User: Here is a surface that poses a mixed chemical problem: helices carrying charged and polar side chains beside small and greasy ones, then a loop and a strand whose backbone can also be bonded. A binder has to satisfy the charges without leaving the greasy parts exposed. The target is bacterial ribosome-binding factor A, and the binder is a nanobody. The sequences, each numbered straight along its chain:

Target: MNQRNHRLSELIYREIGSIILTEMRDPRFKDLTITGVKLNDDLSYAKVYFTIPDHTKIKETAKALNHAQGFFRSKIGERIDIKYIPQIKFYFDESQQNADKIEQIFREIHSEKLNS
Starting nanobody: EVQLQASGGGFVQPGGSLRLSCAASGYTSGIIAIGWFRQAPGKEREFVSAIVLSVGDTTYYADSVKGRFTISRDNSKNTVYLQMNSLRAEDTATYYCAPTNRVGNIRRVSAYAYWGQGTQVTVSS

Backbone model:
Amino acid sequence: MNQRNHRLSELIYREIGSIILTEMRDPRFKDLTITGVKLNDDLSYAKVYFTIPDHTKIKETAKALNHAQGFFRSKIGERIDIKYIPQIKFYFDESQQNADKIEQIFREIHSEKLNS
Amino acid sequence: EVQLQASGGGFVQPGGSLRLSCAASGYTSGIIAIGWFRQAPGKEREFVSAIVLSVGDTTYYADSVKGRFTISRDNSKNTVYLQMNSLRAEDTATYYCAPTNRVGNIRRVSAYAYWGQGTQVTVSS
């Protein structure tokens, strides 16, 4: 396990969340959740995963986040003491979608028992 | 798999102080902020304070507690505290802490999906 890779991804995760929460007022981000950050081996590239409740807005939200890539890199450079700021790209987190589906199925089973 | 445990409640006279703790069994990189909420019987759960877990630890307070309550975290960053000073009868409630990775309005109850057991604060004359 690369401790430096894990520390940097954790720092980027927290600062990306903080930047969106405290410095951005875009209504497309009001229900956004940052679910993880994954760095490549040479620490030049960070994949930032997100989810939103309204799945019809995934493409528009991803586009807005990625259009602001330079803003995020600039703010990270101000906040984290690192020599090279990685490239940043935002992706929808499909793993959360799968967990929600399983939870929904369990709720439907319980509801049917109570109503019948 | 973060479990947050609120503790430190009790009985206190008006004007008194209490310090609440919100401890995680392993704070993880999956948490952006921790919020304190409170609920009196027959009332809705309401926002009290929040701390954003980032460089600088940005903090937020409900207007009703601003200047009296202080949210902070320890050097290990495993525990968040709510220092409550100048307590009033209207501060009587069950206090809850909850984590969020949602970057929207952290003052809203809907931003928090997982609630632990609360700790009772009773301010009695």

How does the starting design sit on that surface?

Reply: All of this rests on modelled complexes and on how favorable their interfaces look by calculation; nothing has been measured at the bench. In the model, CDR1 lies along the target's Y13, R14 and G17. CDR2 covers E15, S18, L21 and T22. CDR3 reaches the loop and strand, where V103 packs against G17, I20 and L32 and pairs backbone to backbone with L32. The starting design is our first template, and a mutation joins the template only if the mutant is predicted to bind better.

User: Start in CDR1, with I31V. Is that mutant worse at binding than the template?

Reply: No, the two are predicted to be comparable, so the template stays as it is. I31 only grazes the target's Y13 and R14, and V31 only grazes R14. Valine is slightly smaller but just as nonpolar, so a small effect is unsurprising at a position with so little contact. The model also shows the backbone of the binder's L53 gaining a hydrogen bond to R14, without a clear overall benefit.

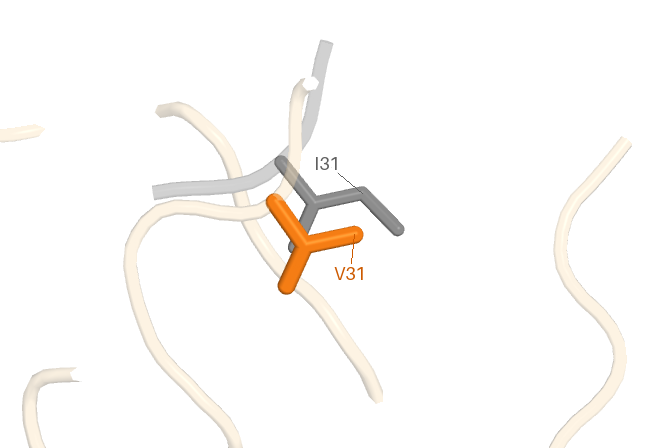
Close-up of I31V, with the old side chain in gray and the new one in orange; no target residue, which would be blue, is close enough to be drawn. Each close-up shows one of several predicted models, with close polar atoms joined by dashes; only those that persist from model to model count as bonds in the text.

User: Also in CDR1, T28F puts a large aromatic ring in place of a small polar side chain. Does it show enhanced affinity over the template?

Reply: No, the predicted affinity is comparable, and T28 stays in the template. The backbone of T28 hydrogen-bonds to the target's R14, while F28 has no steady contact with the target at all. Since losing that bond changes the prediction so little, it probably contributes little here.

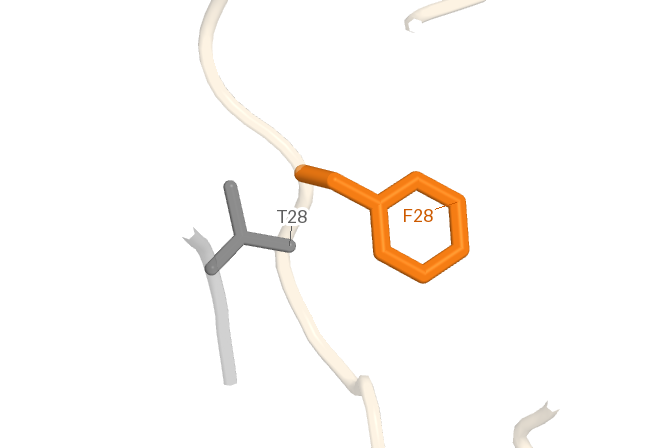
Close-up of T28F, with the old binder laid onto the new pose; no target residue is close enough to be drawn.

User: Now CDR3. V103 sits against G17, I20 and L32, and V103W would offer far more aromatic surface. Should I expect it to boost binding?

Reply: No, expect a decline, by the prediction; V103 stays. The valine has nonpolar packing on those three target residues plus its backbone pairing with L32. With W103 the model no longer settles on a reliable arrangement, so there are no new contacts to interpret. A likely reason is size: tryptophan is much bulkier than the valine that fits there.

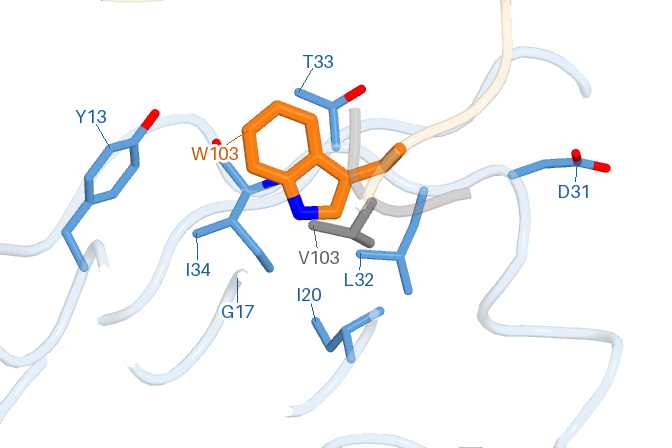
Close-up of V103W, with the target's Y13, G17, I20, D31, L32, T33 and I34 drawn.

User: In CDR2, V55 packs on the target's E15 and its backbone hydrogen-bonds to the same residue. Take V55S. Which better describes this mutant, a stronger binder than the template or a weaker one?

Reply: A stronger binder, and by a large margin in the prediction, so S55 enters the template. S55 keeps the backbone hydrogen bond to E15 but gives up the valine's packing, so its own contacts don't explain the gain. The visible improvement is in CDR3, where the side chain of N105 now hydrogen-bonds to the backbone of the target's K30 and packs on that residue. That may be part of the reason, though the model doesn't show how the two loops are linked.

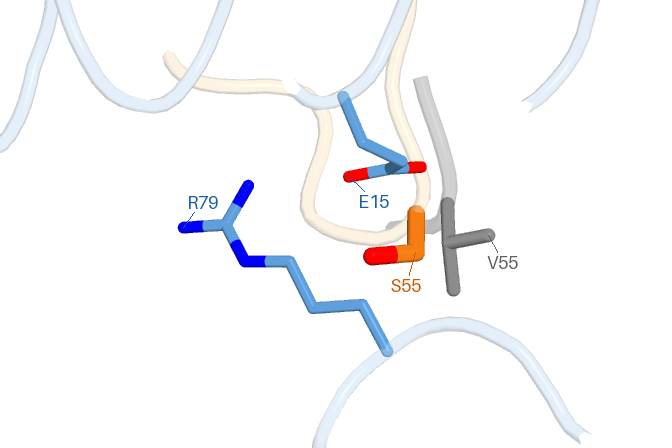
Close-up of V55S, with the target's E15 and R79 drawn.

User: With S55 in place, consider a double mutant, S54H with G104L. S54 is in CDR2 and hydrogen-bonds to the target's S18; G104 is in CDR3, just within reach of L21, F29, K30 and L32. If both were adopted, would they be worth keeping for binding?

Reply: No, binding is predicted to decline sharply with the pair, and neither is kept. The model gives no dependable placement for H54 or L104, so the old contacts can't be matched against new ones. Both mutations add bulk, which may be the trouble, but this mutant can't say which one does the harm.

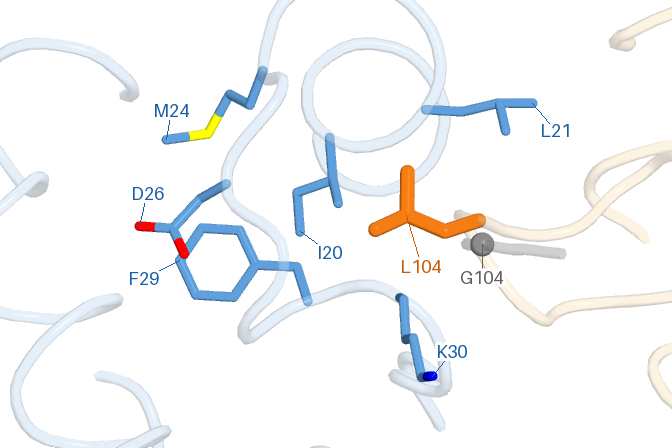
Close-up of G104L from the double mutant, with the target's I20, L21, M24, D26, F29 and K30 drawn.

User: Another pair: T28F again, now with N105P in CDR3. In this template the side chain of N105 hydrogen-bonds to the backbone of K30 and also to D31. Does the pair disrupt the nanobody's association with the target?

Reply: Yes, association is predicted to be badly disrupted, so T28 and N105 both stay. The mutant has no trustworthy pose at either position. Proline lacks the amide side chain that makes N105's hydrogen bonds, a plausible source of the loss. T28F alone made little difference in the starting design, which points toward N105P, but the template has changed since then and the pair doesn't prove it.

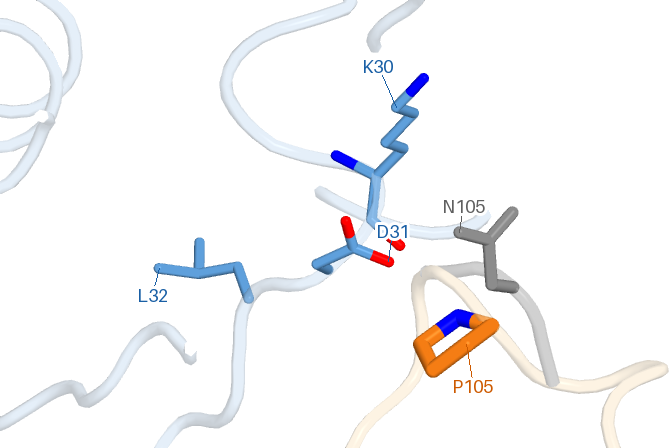
Close-up of N105P, with the mutant laid onto the earlier design's pose and the target's K30, D31 and L32 drawn.

User: Back to position 54, this time with S54G alone. It removes the side chain that hydrogen-bonds to S18. Is this mutant worse at binding than the template?

Reply: No, it is predicted to be better, and G54 joins the template. The bond to S18 goes, and G54 itself merely comes near E15. Around it, though, V52 gains packing on the target's T22, and S55 gains packing on R79. Perhaps the smaller residue lets its neighbors in CDR2 settle closer, which would outweigh one lost hydrogen bond.

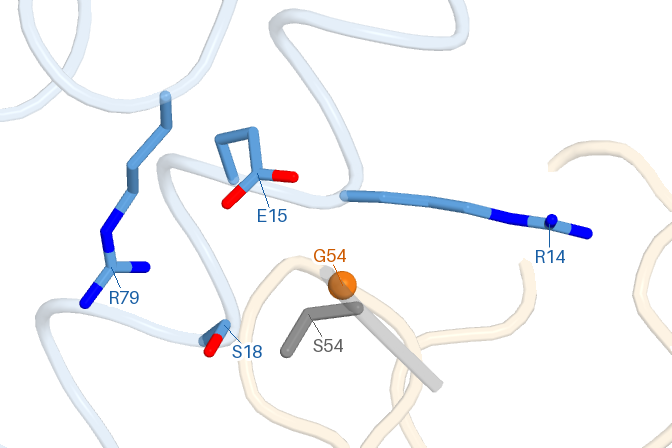
Close-up of S54G, with the target's R14, E15, S18 and R79 drawn.

User: Next, two CDR1 mutations together: Y27N and G30R. Y27 has no steady contact with the target, while the backbone of G30 hydrogen-bonds to Y13. Does the double mutant show enhanced affinity over the template?

Reply: Yes, enhanced affinity is predicted, and N27 and R30 are both carried forward. N27 still has no steady contact. R30 keeps the backbone bond to the target's Y13 and adds side-chain packing on that same residue. The long arginine side chain offers surface that glycine lacks, which may help, but the pair was modelled together, so the credit can't be assigned to either mutation.

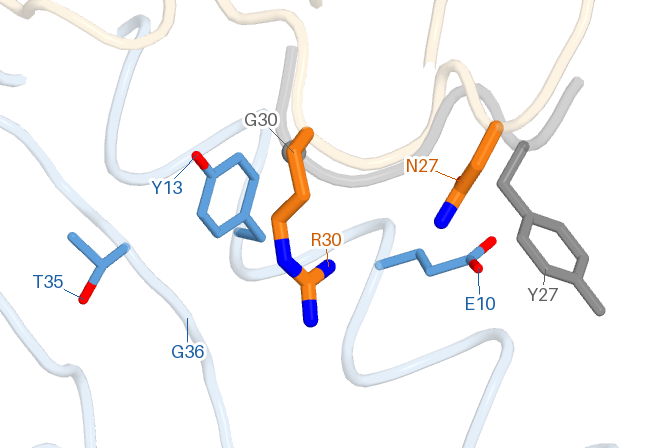
Close-up of G30R and Y27N, with the target's E10, Y13, T35 and G36 drawn.

User: L53 in CDR2 packs on the target's R14. Should I expect L53F to boost binding?

Reply: No, expect a steep decline, according to the prediction; L53 stays. F53 still packs on R14, so the local contact survives. The losses are elsewhere: S55's side-chain hydrogen bond to E15, N101's packing on T33 and N105's packing on K30. The larger ring may force a shift that costs those contacts, though the model doesn't establish the cause.

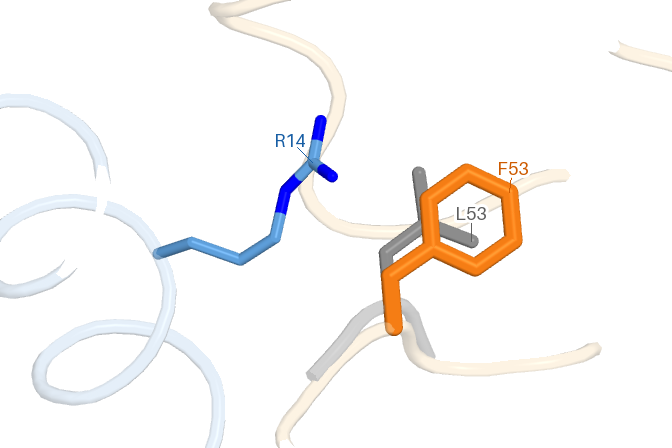
Close-up of L53F, with the target's R14 drawn.

User: G104L has only been seen alongside S54H. Taken alone on the current template, is it a stronger binder or a weaker one?

Reply: A weaker one, and much weaker by the prediction, so G104 stays. L104 does gain packing on the target's F29 and K30, where glycine had only slight contact. But N105 loses its side-chain hydrogen bond to the backbone of K30. The added bulk probably disturbs its neighbor, and the new greasy contact doesn't make up for it.

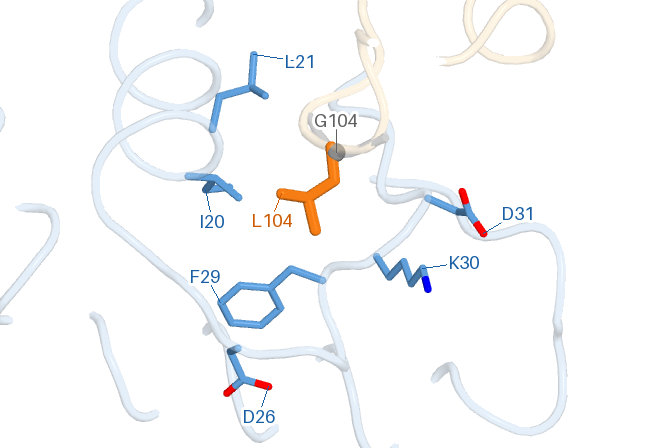
Close-up of G104L alone, with the target's I20, L21, D26, F29, K30 and D31 drawn.

User: Position 53 faces an arginine, so a negative charge sounds natural. If L53E were adopted, would it be worth keeping?

Reply: No, binding is predicted to decline with it, and L53 remains. E53 packs on the target's R14 as leucine did, but the model shows no salt bridge between them. The backbone hydrogen bonds from T28 and I31 to R14 disappear, and the binder's R73 no longer sits close to R14. Opposite charge evidently isn't enough here, and these contacts only partly explain the decline.

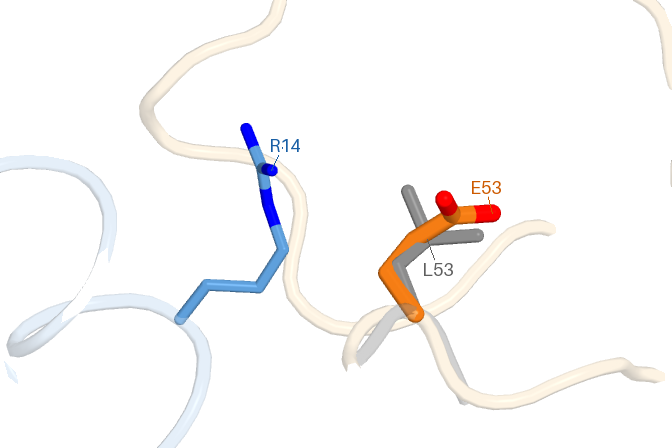
Close-up of L53E, with the target's R14 drawn.

User: What about N105L, which trades the amide for a greasy side chain of similar size? Does it disrupt association with the target?

Reply: Yes, association is predicted to be weakened, so N105 is retained. The asparagine hydrogen-bonds to the backbone of K30 and to D31, and packs on K30. L105 only skims those two residues, and R102 also loses its packing on D31. Leucine's side chain can't hydrogen-bond, which is a reasonable explanation for the loss.

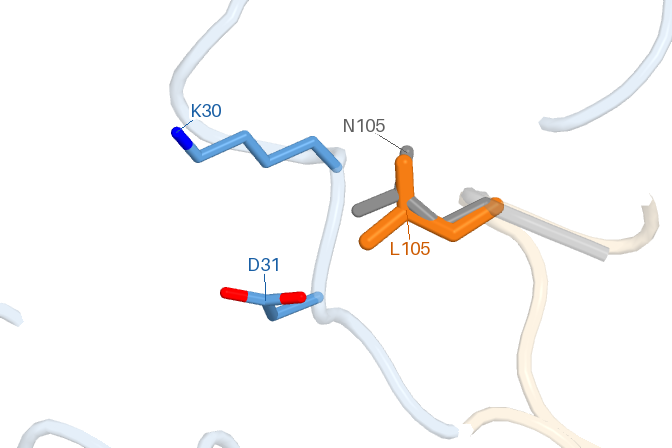
Close-up of N105L, with the target's K30 and D31 drawn.

User: The template has changed since V103W was first considered. Is that mutant worse at binding than the present template?

Reply: Yes, much worse in the prediction, and V103 stays. The valine still packs on the target's G17, I20 and L32 and pairs with L32 through the backbone, whereas W103 again has no reliable placement. Excess size remains the likeliest explanation.

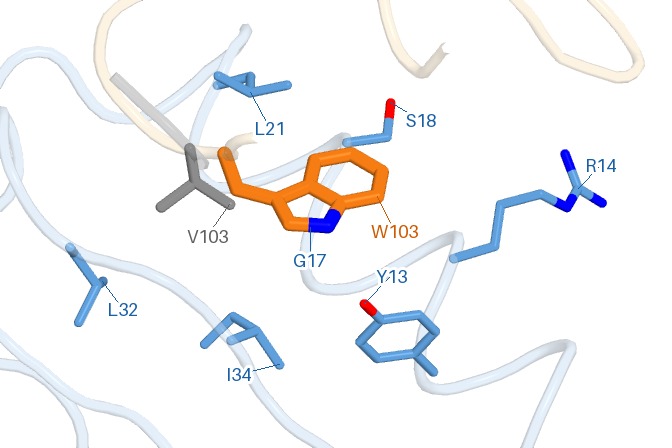
Close-up of V103W in the later template, with the target's Y13, R14, G17, S18, L21, L32 and I34 drawn.

User: Now a pair that removes two positive charges, R30L in CDR1 and R102Q in CDR3. R102 forms a salt bridge with the target's D31. Does this mutant show enhanced affinity over the template?

Reply: No, the predicted affinity is comparable, so both arginines stay. L30 keeps the backbone bond to Y13 and the packing on it. Q102 still packs on D31 but loses the salt bridge, and L53 loses its packing on R14. In return, I32 packs on I34, and N101's side chain hydrogen-bonds to the backbone of I34. Gains and losses may roughly cancel, though the pair can't reveal the effect of either mutation alone.

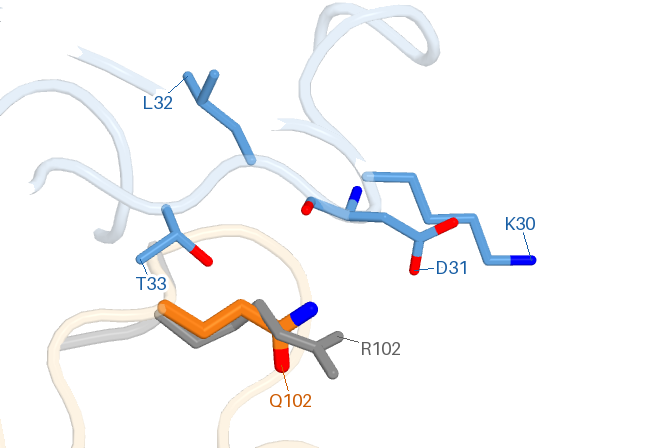
Close-up of R102Q from the double mutant, with the target's K30, D31, L32 and T33 drawn.

User: Then S55F, where S55 now bonds to E15 through both backbone and side chain and packs on R79. Should I expect a boost?

Reply: No, expect essentially no change, by the prediction; S55 stays. F55 keeps the backbone hydrogen bond to E15 and the packing on R79, losing only the side-chain bond to E15. The contacts that remain may be enough to hold the position.

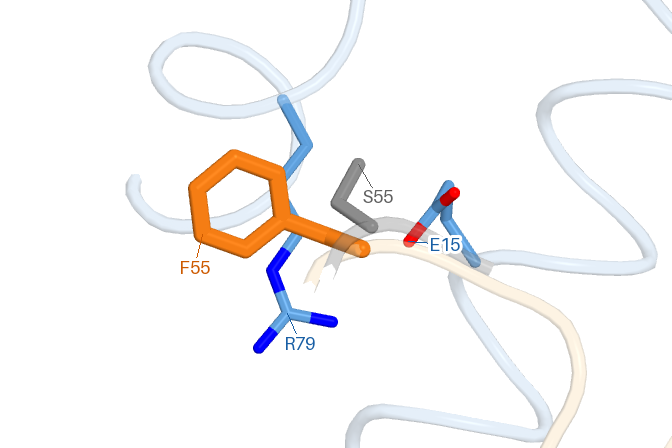
Close-up of S55F, with the target's E15 and R79 drawn.

User: Which design does that leave as the best?

Reply: The template carrying V55S, S54G, Y27N and G30R, predicted to bind far better than the starting nanobody.

Best design: EVQLQASGGGFVQPGGSLRLSCAASGNTSRIIAIGWFRQAPGKEREFVSAIVLGSGDTTYYADSVKGRFTISRDNSKNTVYLQMNSLRAEDTATYYCAPTNRVGNIRRVSAYAYWGQGTQVTVSS

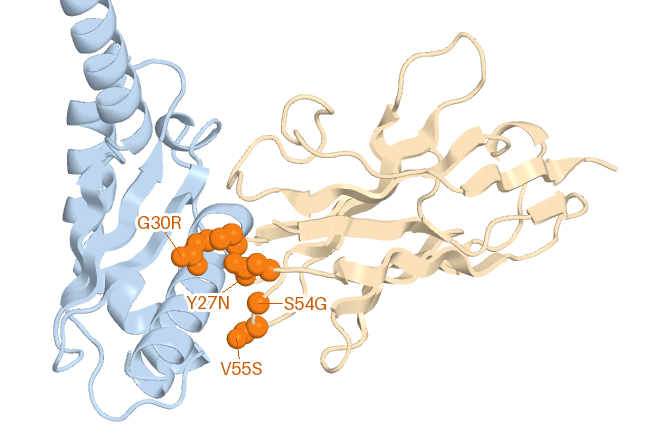
The whole final complex, with the target in pale blue, the nanobody in pale orange and the side chains that differ from the start as orange spheres.

User: So what does this target want from a binder?

Reply: The predictions favor a CDR3 that fits closely over the target's loop. Keep a compact nonpolar residue at 103, against G17, I20 and L32; tryptophan fares badly there in both templates. Keep glycine at 104, since leucine alone is costly. Keep asparagine at 105, whose amide side chain reaches K30 and D31; leucine loses those bonds, and proline did badly too, though only in a pair.

In CDR2, leucine suits 53, facing R14, better than phenylalanine or glutamate. Glycine is favored over serine at 54, while histidine there was judged only together with G104L. At 55, serine beats valine but phenylalanine matches serine, so a polar side chain isn't strictly required beside E15 and R79.

CDR1 looks more forgiving. I31V and T28F each changed little in the starting design. N27 and R30 helped as a pair, yet replacing R30 and R102 together cost little, so neither arginine looks indispensable. I32, V52, T58 and I106 also touch the target, but no mutation tests them. Above all, avoid adding bulk at 103 or 104, and don't assume that a new contact, or an opposite charge, will pay for the neighbors it disturbs.